A binder at this site on the lichenan-specific phosphotransferase enzyme IIB component must cover a chemically mixed surface, where methionine, valine and leucine side chains lie among hydroxyl groups, exposed backbone and basic residues. All structures and binding outcomes here are predictions, unsupported by affinity measurements.

Target sequence: MKRIVLACAAGMSTSMVVTRMEKEAAARGLAFQIYAIPEQNLREELQNYGNEVVVVLLGPQVRFKLEENRKLTDSYQLPIAVIDTVAYGTLNGAKVLDQALALIH

Starting minibinder, 78 residues: DPEGDALLEEALERFHEEMRREGRDVDPAGARRLLRRAIRNIREWAREKGRSGRPSIMELFDEYLDVLIMAYDELQAQ

In silico complex, binder last:
């Protein structure tokens, strides 16, 4: 199953965004594994599951790590972007999902 | 919706307090628009999970406060 990985700061807020993205994907009939990890775990996650990952999204709280993580995702030929801050802060899972989907192609 | 209004006012108080602590001015209308959206969405999520009530909603809001300040800044820059 294709994976959408959110690399964020830890906390309940990330769970809420993921839940909203999962609900939206299900409503659209899309089959993705959507989940979050601490940003510092991204290297290990890609080592283990990088061939199943199709996009990485960075949480706005760790946006300063974008270029460092881009070097990593480039080696896996994966797109990465910072989650739209307004969408994240207002739990707009549909917009975050749209952002992820736009990057996959 | 008296409950939602009370949560919004408490959220605004916490937002303004944090901005004051940082020495920053706030556009009250912009902050209200953003926080109204945030409180509405948090309440909807909590209701769907069987979690509602003011302390639970405000715990979730507190986790978002730093992101909401960043979102406020982006909206003001538009």
């Amino acid at each position: 199953m294709k994976r959408i990985v959110l690399a964020c700061a830890a906390g309940m807020s990330t769970s809420m965004v993921v839940t909203r993205m999962e609900k939206e994907a299900a409503a659209r009939g899309l089959a993705f594994q959507i989940y979050a990890i601490p940003e510092q775990n991204l290297r290990e996650e890609l080592q283990n599951y990088g061939n199943e990952v199709v996009v990485v999204l960075l949480g706005p709280q760790v946006r300063f790590k974008l270029e460092e993580n881009r070097k990593l995702t480039d080696s896996y030929q994966l797109p990465i972007a910072v989650i739209d801050t307004v969408a994240y802060g207002t739990l707009n899972g549909a917009k975050v999902l749209d952002q992820a989907l736009a990057l996959i192609h | 919706d008296p409950e939602g209004d009370a949560l919004l006012e408490e959220a605004l108080e916490r937002f303004h307090e944090e901005m004051r602590r940082e020495g920053r001015d706030v556009d009250p209308a912009g902050a209200r628009r953003l926080l109204r959206r945030a409180i509405r969405n948090i309440r909807e999520w909590a209701r769907e999970k069987g979690r509602s009530g003011r302390p639970s909603i405000m715990e979730l809001f507190d986790e978002y406060l730093d992101v909401l300040i960043m979102a406020y800044d982006e909206l003001q820059a538009q």

The binder meets the target through its second and third helices. Each design is made from the running best and compared with it, and mutations are carried forward only where stated.

The first design, E48K, reverses a helix 2 charge that forms a salt bridge with target Lys23. It is expected to bind about as well as the start. Lys48 now sits near a like charge, which suggests that this pairing contributes little.

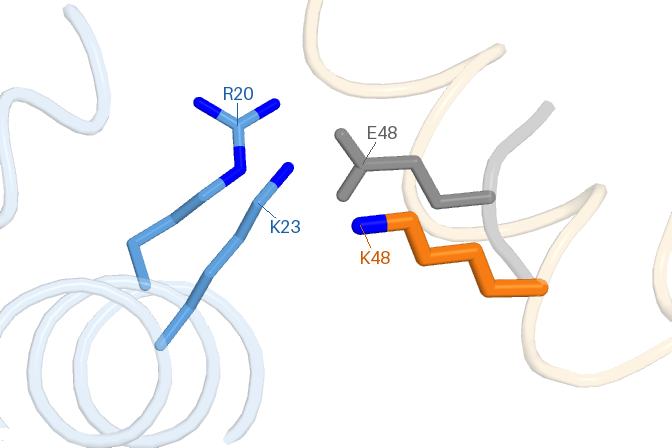
E48K beside target Arg20 and Lys23, with the old side chain gray, the new one orange and target residues blue. These views use one predicted model apiece and draw its polar contacts as dashes; the discussion ignores those that don't recur across predictions.

On helix 3, E74F replaces a glutamate that pairs with target Arg63 and hydrogen-bonds to Thr85. A weaker binder is expected. The phenylalanine still rests against Thr85 but makes neither polar interaction, which probably accounts for the loss.

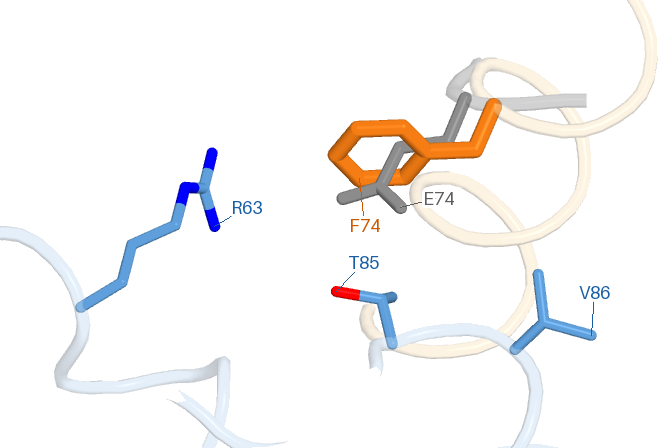
E74F with target Arg63, Thr85 and Val86.

L34T and L60M together alter a helix 2 leucine that grazes target Thr90 and a helix 3 leucine lying against target Met12 and Met16. This design is expected to be a weaker binder. Thr34 makes no lasting contact, Met60 touches only Met12, and binder Glu63 and Tyr64 lose their hydrogen bonds to the target Ser13 backbone. Either mutation could be responsible.

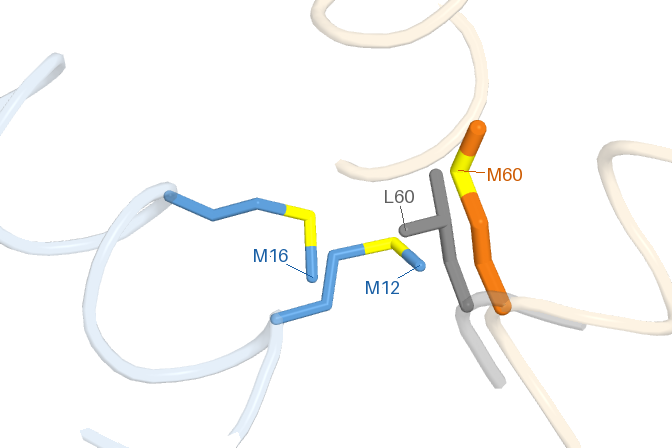
L60M with target Met12 and Met16.

Y64Q exchanges a helix 3 tyrosine that hydrogen-bonds to the target Ser13 backbone and contacts Met16, Tyr88, Gly89 and Leu91. The result is expected to be a much stronger binder and becomes the running best. Gln64 stays against Met16 while hydrogen-bonding to Ser13 and to the backbone of Tyr88 and Gly89. Its amide, both donor and acceptor, plausibly satisfies these polar groups better than the bulky phenol does.

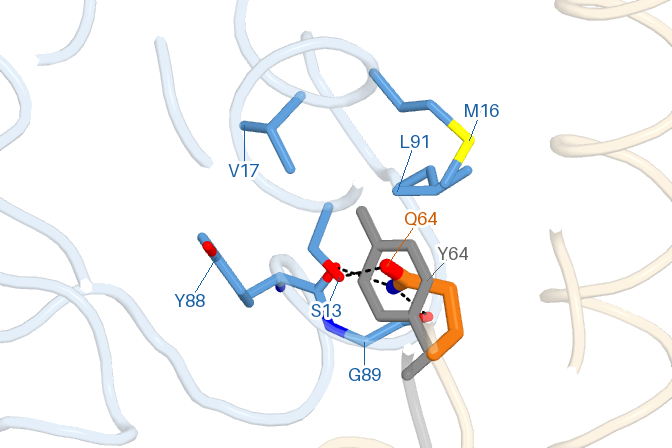
Y64Q among target Ser13, Met16, Tyr88, Gly89 and Leu91.

One turn along, V67N replaces a valine touching target Pro60, Tyr88 and Gly89. Expected binding is essentially unchanged. Asn67 hydrogen-bonds to target Ser13 and Gln61 and stays against Tyr88, but the new bonds may only repay the lost packing and the cost of desolvating an amide.

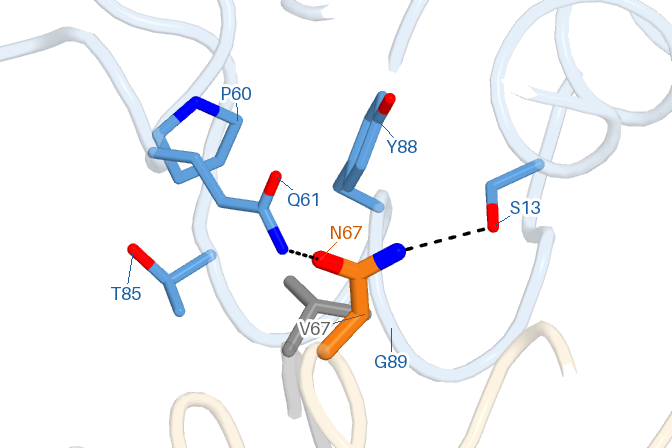
V67N with target Ser13, Pro60, Gln61 and Tyr88.

R37L removes the charge from a helix 2 residue that leans on target Thr90. The design is expected to be neither a stronger nor a weaker binder. Leucine keeps the contact, so the charge appears dispensable.

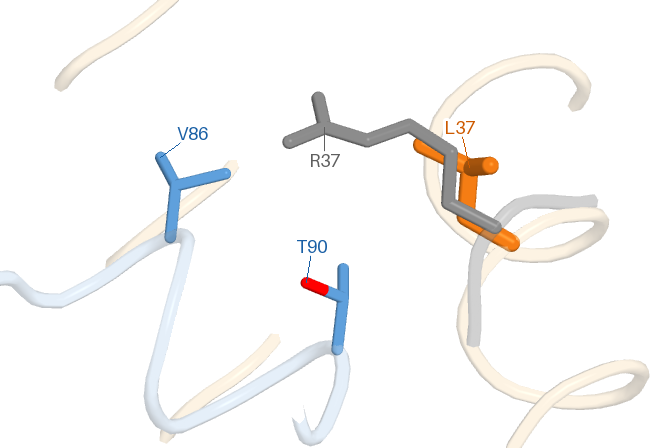
R37L near target Val86 and Thr90.

A71Q and E74Q alter helix 3 where Ala71 sits against target Thr85 and Val86, and Glu74 bonds to target Arg63 and Thr85. A much weaker binder is expected. The complex cannot be modelled reliably, so the new contacts are unknown. Crowding at position 71 is one possibility, but it cannot be separated from the change at 74.

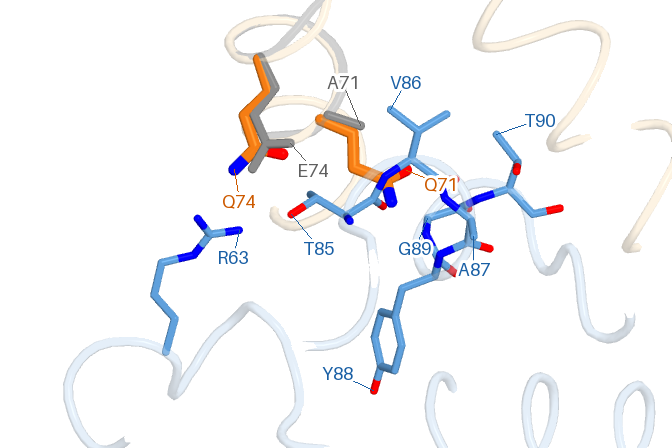
A71Q and E74Q, laid onto the earlier design's pose, near target Arg63, Thr85 and Val86.

I42L changes a helix 2 residue that brushes target Leu91, while L68R changes a helix 3 residue resting on target Gly89. The pair is expected to give a much weaker binder. Leu42 reaches target Met16 and Leu91, and Arg68 hydrogen-bonds to the Gly89 backbone, yet contacts elsewhere with target Ser13, Lys23 and Thr90 disappear. Confining a large charged group may be costly, although neither mutation is tested alone.

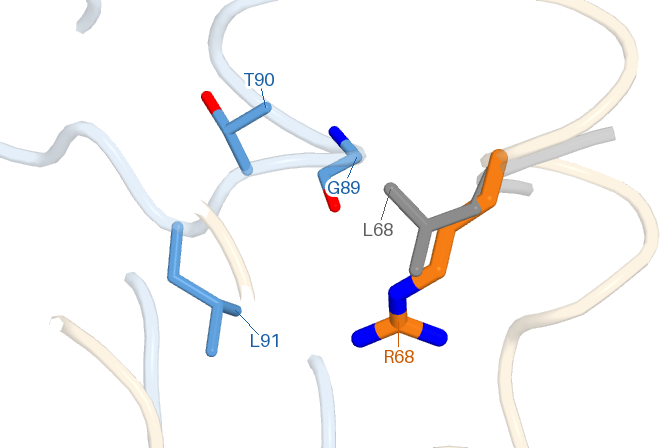
L68R with target Gly89, Thr90 and Leu91.

L60M now appears by itself, at a leucine that touches target Met16 in the running best. Expected binding stays level. Met60 contacts both Met12 and Met16, while binder Trp45 loses Met12. This tolerance points toward L34T as the earlier liability, though the background now differs at position 64.

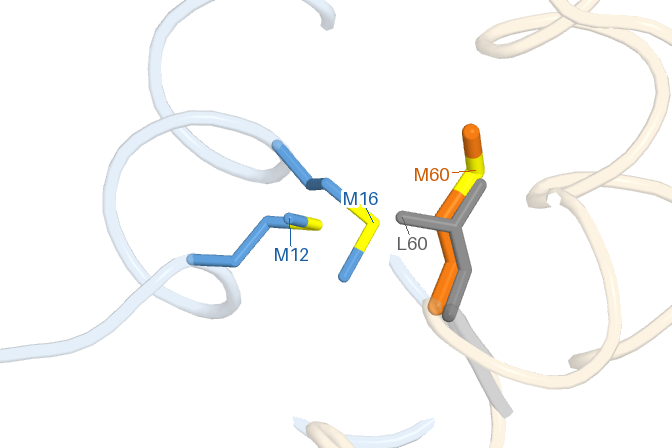
L60M beside target Met12 and Met16.

Q64M replaces the amide that links target Ser13 to the Tyr88 and Gly89 backbone. This design is expected to be a weaker binder. Methionine fills the same site and also touches target Leu91, but makes none of the hydrogen bonds, supporting the inference that polar bonding underlies glutamine's advantage.

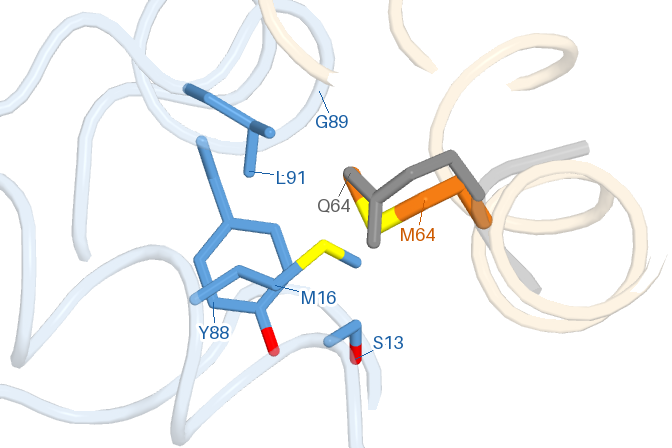
Q64M among target Ser13, Met16, Tyr88, Gly89 and Leu91.

E74D shortens the acid that engages target Arg63 and Thr85. A comparable binder is expected. Asp74 gives up the salt bridge and retains the Thr85 hydrogen bond. Taken with E74F, this suggests that a polar partner for Thr85 matters more than reaching Arg63.

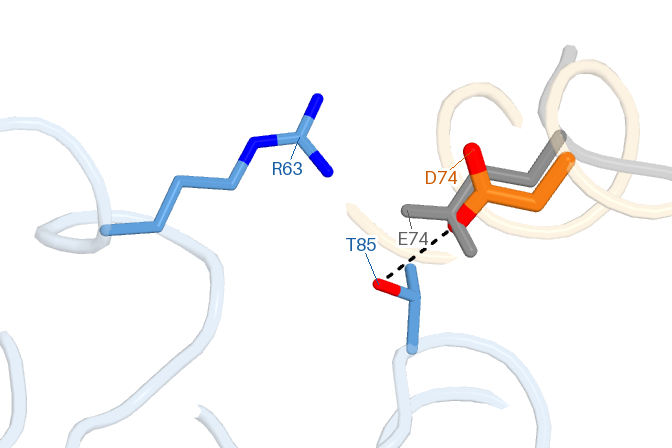
E74D with target Arg63 and Thr85.

On helix 2, N41Y replaces an asparagine that hydrogen-bonds to target Arg20 and the Thr90 backbone. The design is expected to be a much weaker binder. Tyr41 spreads across target Arg20, Thr90, Leu91 and Asn92 without those bonds, and binder Ala38, Glu44 and Trp45 lose contacts. The ring probably sacrifices a polar anchor and disturbs its neighbours.

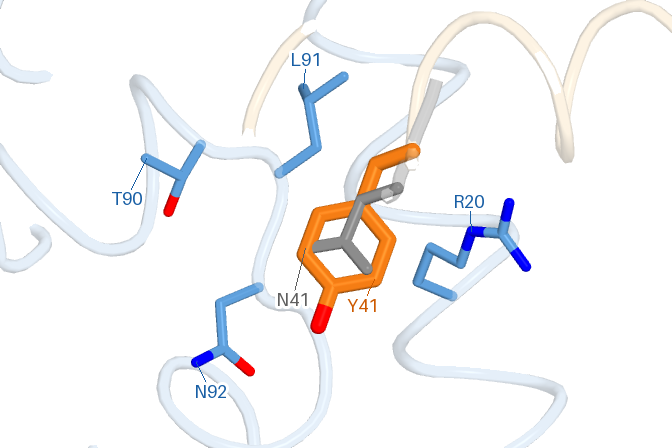
N41Y with target Arg20, Thr90, Leu91 and Asn92.

I42T puts a smaller, polar residue where isoleucine only skims target Leu91. A weaker binder is expected. Thr42 skims Leu91 too, so the contacts do not explain the result; an effect on the binder's own packing is possible.

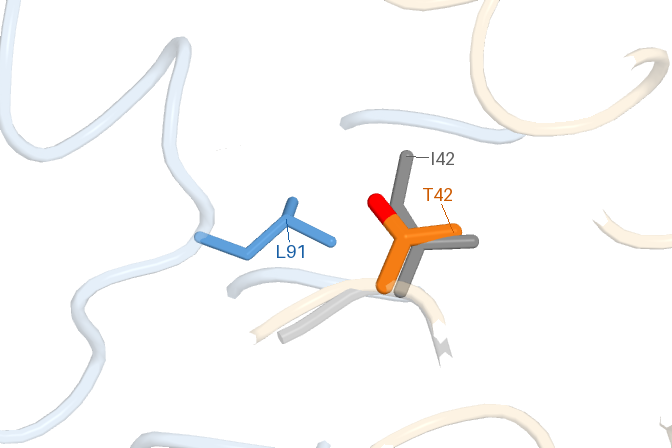
I42T near target Leu91.

W45V and E63A trim both helices. Binder Trp45 covers target Met12, Met16, Thr19 and Arg20, while Glu63 touches Met12 and bonds through its own backbone to target Ser13. This design is expected to be a stronger binder, and both mutations join Y64Q in the running best. Val45 retains Met16 and Arg20, and Ala63 preserves the glutamate's contacts. Binder Asn41 and Gln64 now reach target Leu91, and Glu59 reaches Met12, although Glu44 loses its salt bridge to target Lys23. Smaller side chains may let the helices seat better, but neither mutation can be credited individually.

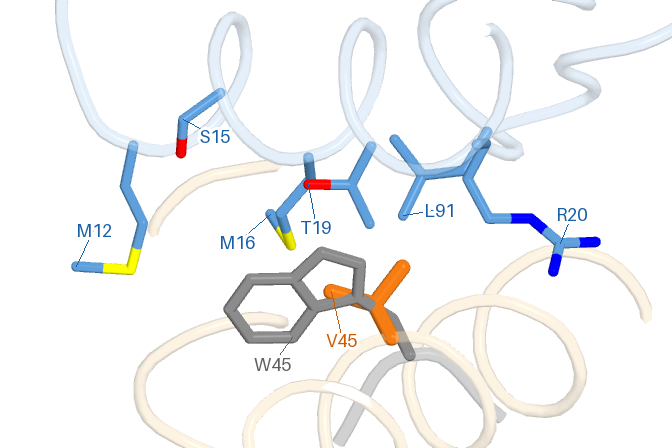
W45V with target Met12, Met16, Thr19 and Arg20.

E44A and E48R remove the helix 2 acids paired with target Arg20 and Lys23, respectively. Little change in binding is expected. Ala44 scarcely reaches Arg20, and Arg48 lies against Lys23 despite their like charges. Solvent may screen these charges enough to make the salt bridges expendable.

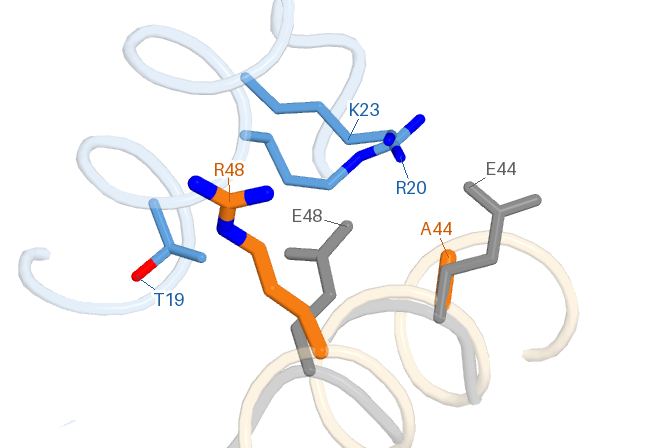
E44A and E48R with target Thr19, Arg20 and Lys23.

M70E and A71I change helix 3 where Met70 lies on target Pro60 and Gln61, and Ala71 on target Thr85 and Val86. The combination is expected to be a much weaker binder. Glu70 leaves the methionine's partners for Thr85 and a salt bridge with target Arg63, while Ile71 adds target Gly89. Binder Asn41 loses its side-chain hydrogen bond to Arg20. Lost packing at 70, added bulk at 71, or both may shift the interface.

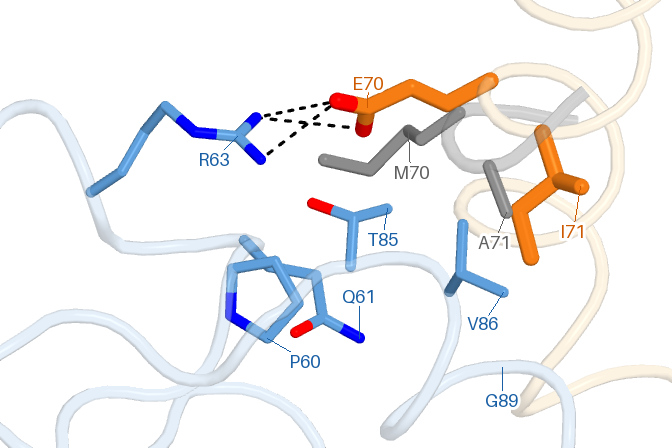
M70E and A71I with target Pro60, Gln61, Arg63, Thr85 and Val86.

The best design overall carries W45V, E63A and Y64Q. It is expected to be a much stronger binder than the start, and its interface is modelled with confidence.

Final sequence: DPEGDALLEEALERFHEEMRREGRDVDPAGARRLLRRAIRNIREVAREKGRSGRPSIMELFDAQLDVLIMAYDELQAQ

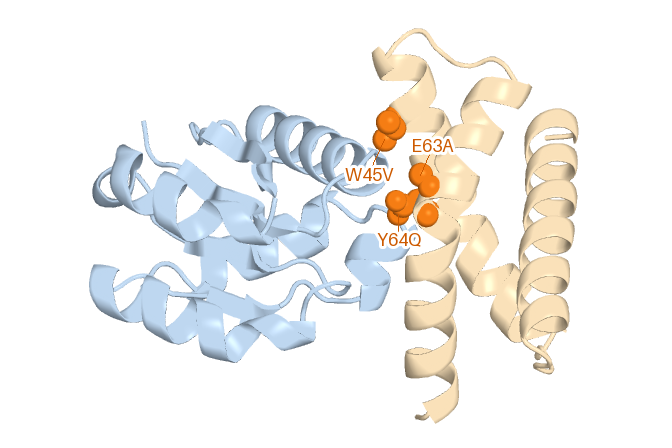
The final complex, with the target pale blue, the binder pale orange and side chains that differ from the start as orange spheres.

For this target, the predictions favor an amide on each contacting helix: binder Gln64 linking target Ser13 to the Tyr88 and Gly89 backbone, and binder Asn41 linking target Arg20 to the Thr90 backbone. Around them, they favor compact Val45 and Ala63, as a pair, against the target's methionines, together with isoleucine at 42 and an acid at 74 that hydrogen-bonds to target Thr85. Nonpolar Leu68, Met70 and Ala71 seem worth keeping in the binder, although that evidence comes only from paired mutations. Binder positions 37, 60 and 67 tolerate the alternatives tried, and the salt bridges from 44, 48 and 74 appear optional. The predictions disfavor trading the amides for tyrosine or, at 64, methionine, as well as phenylalanine at 74 and, less certainly, added charge or bulk at 68, 70 and 71.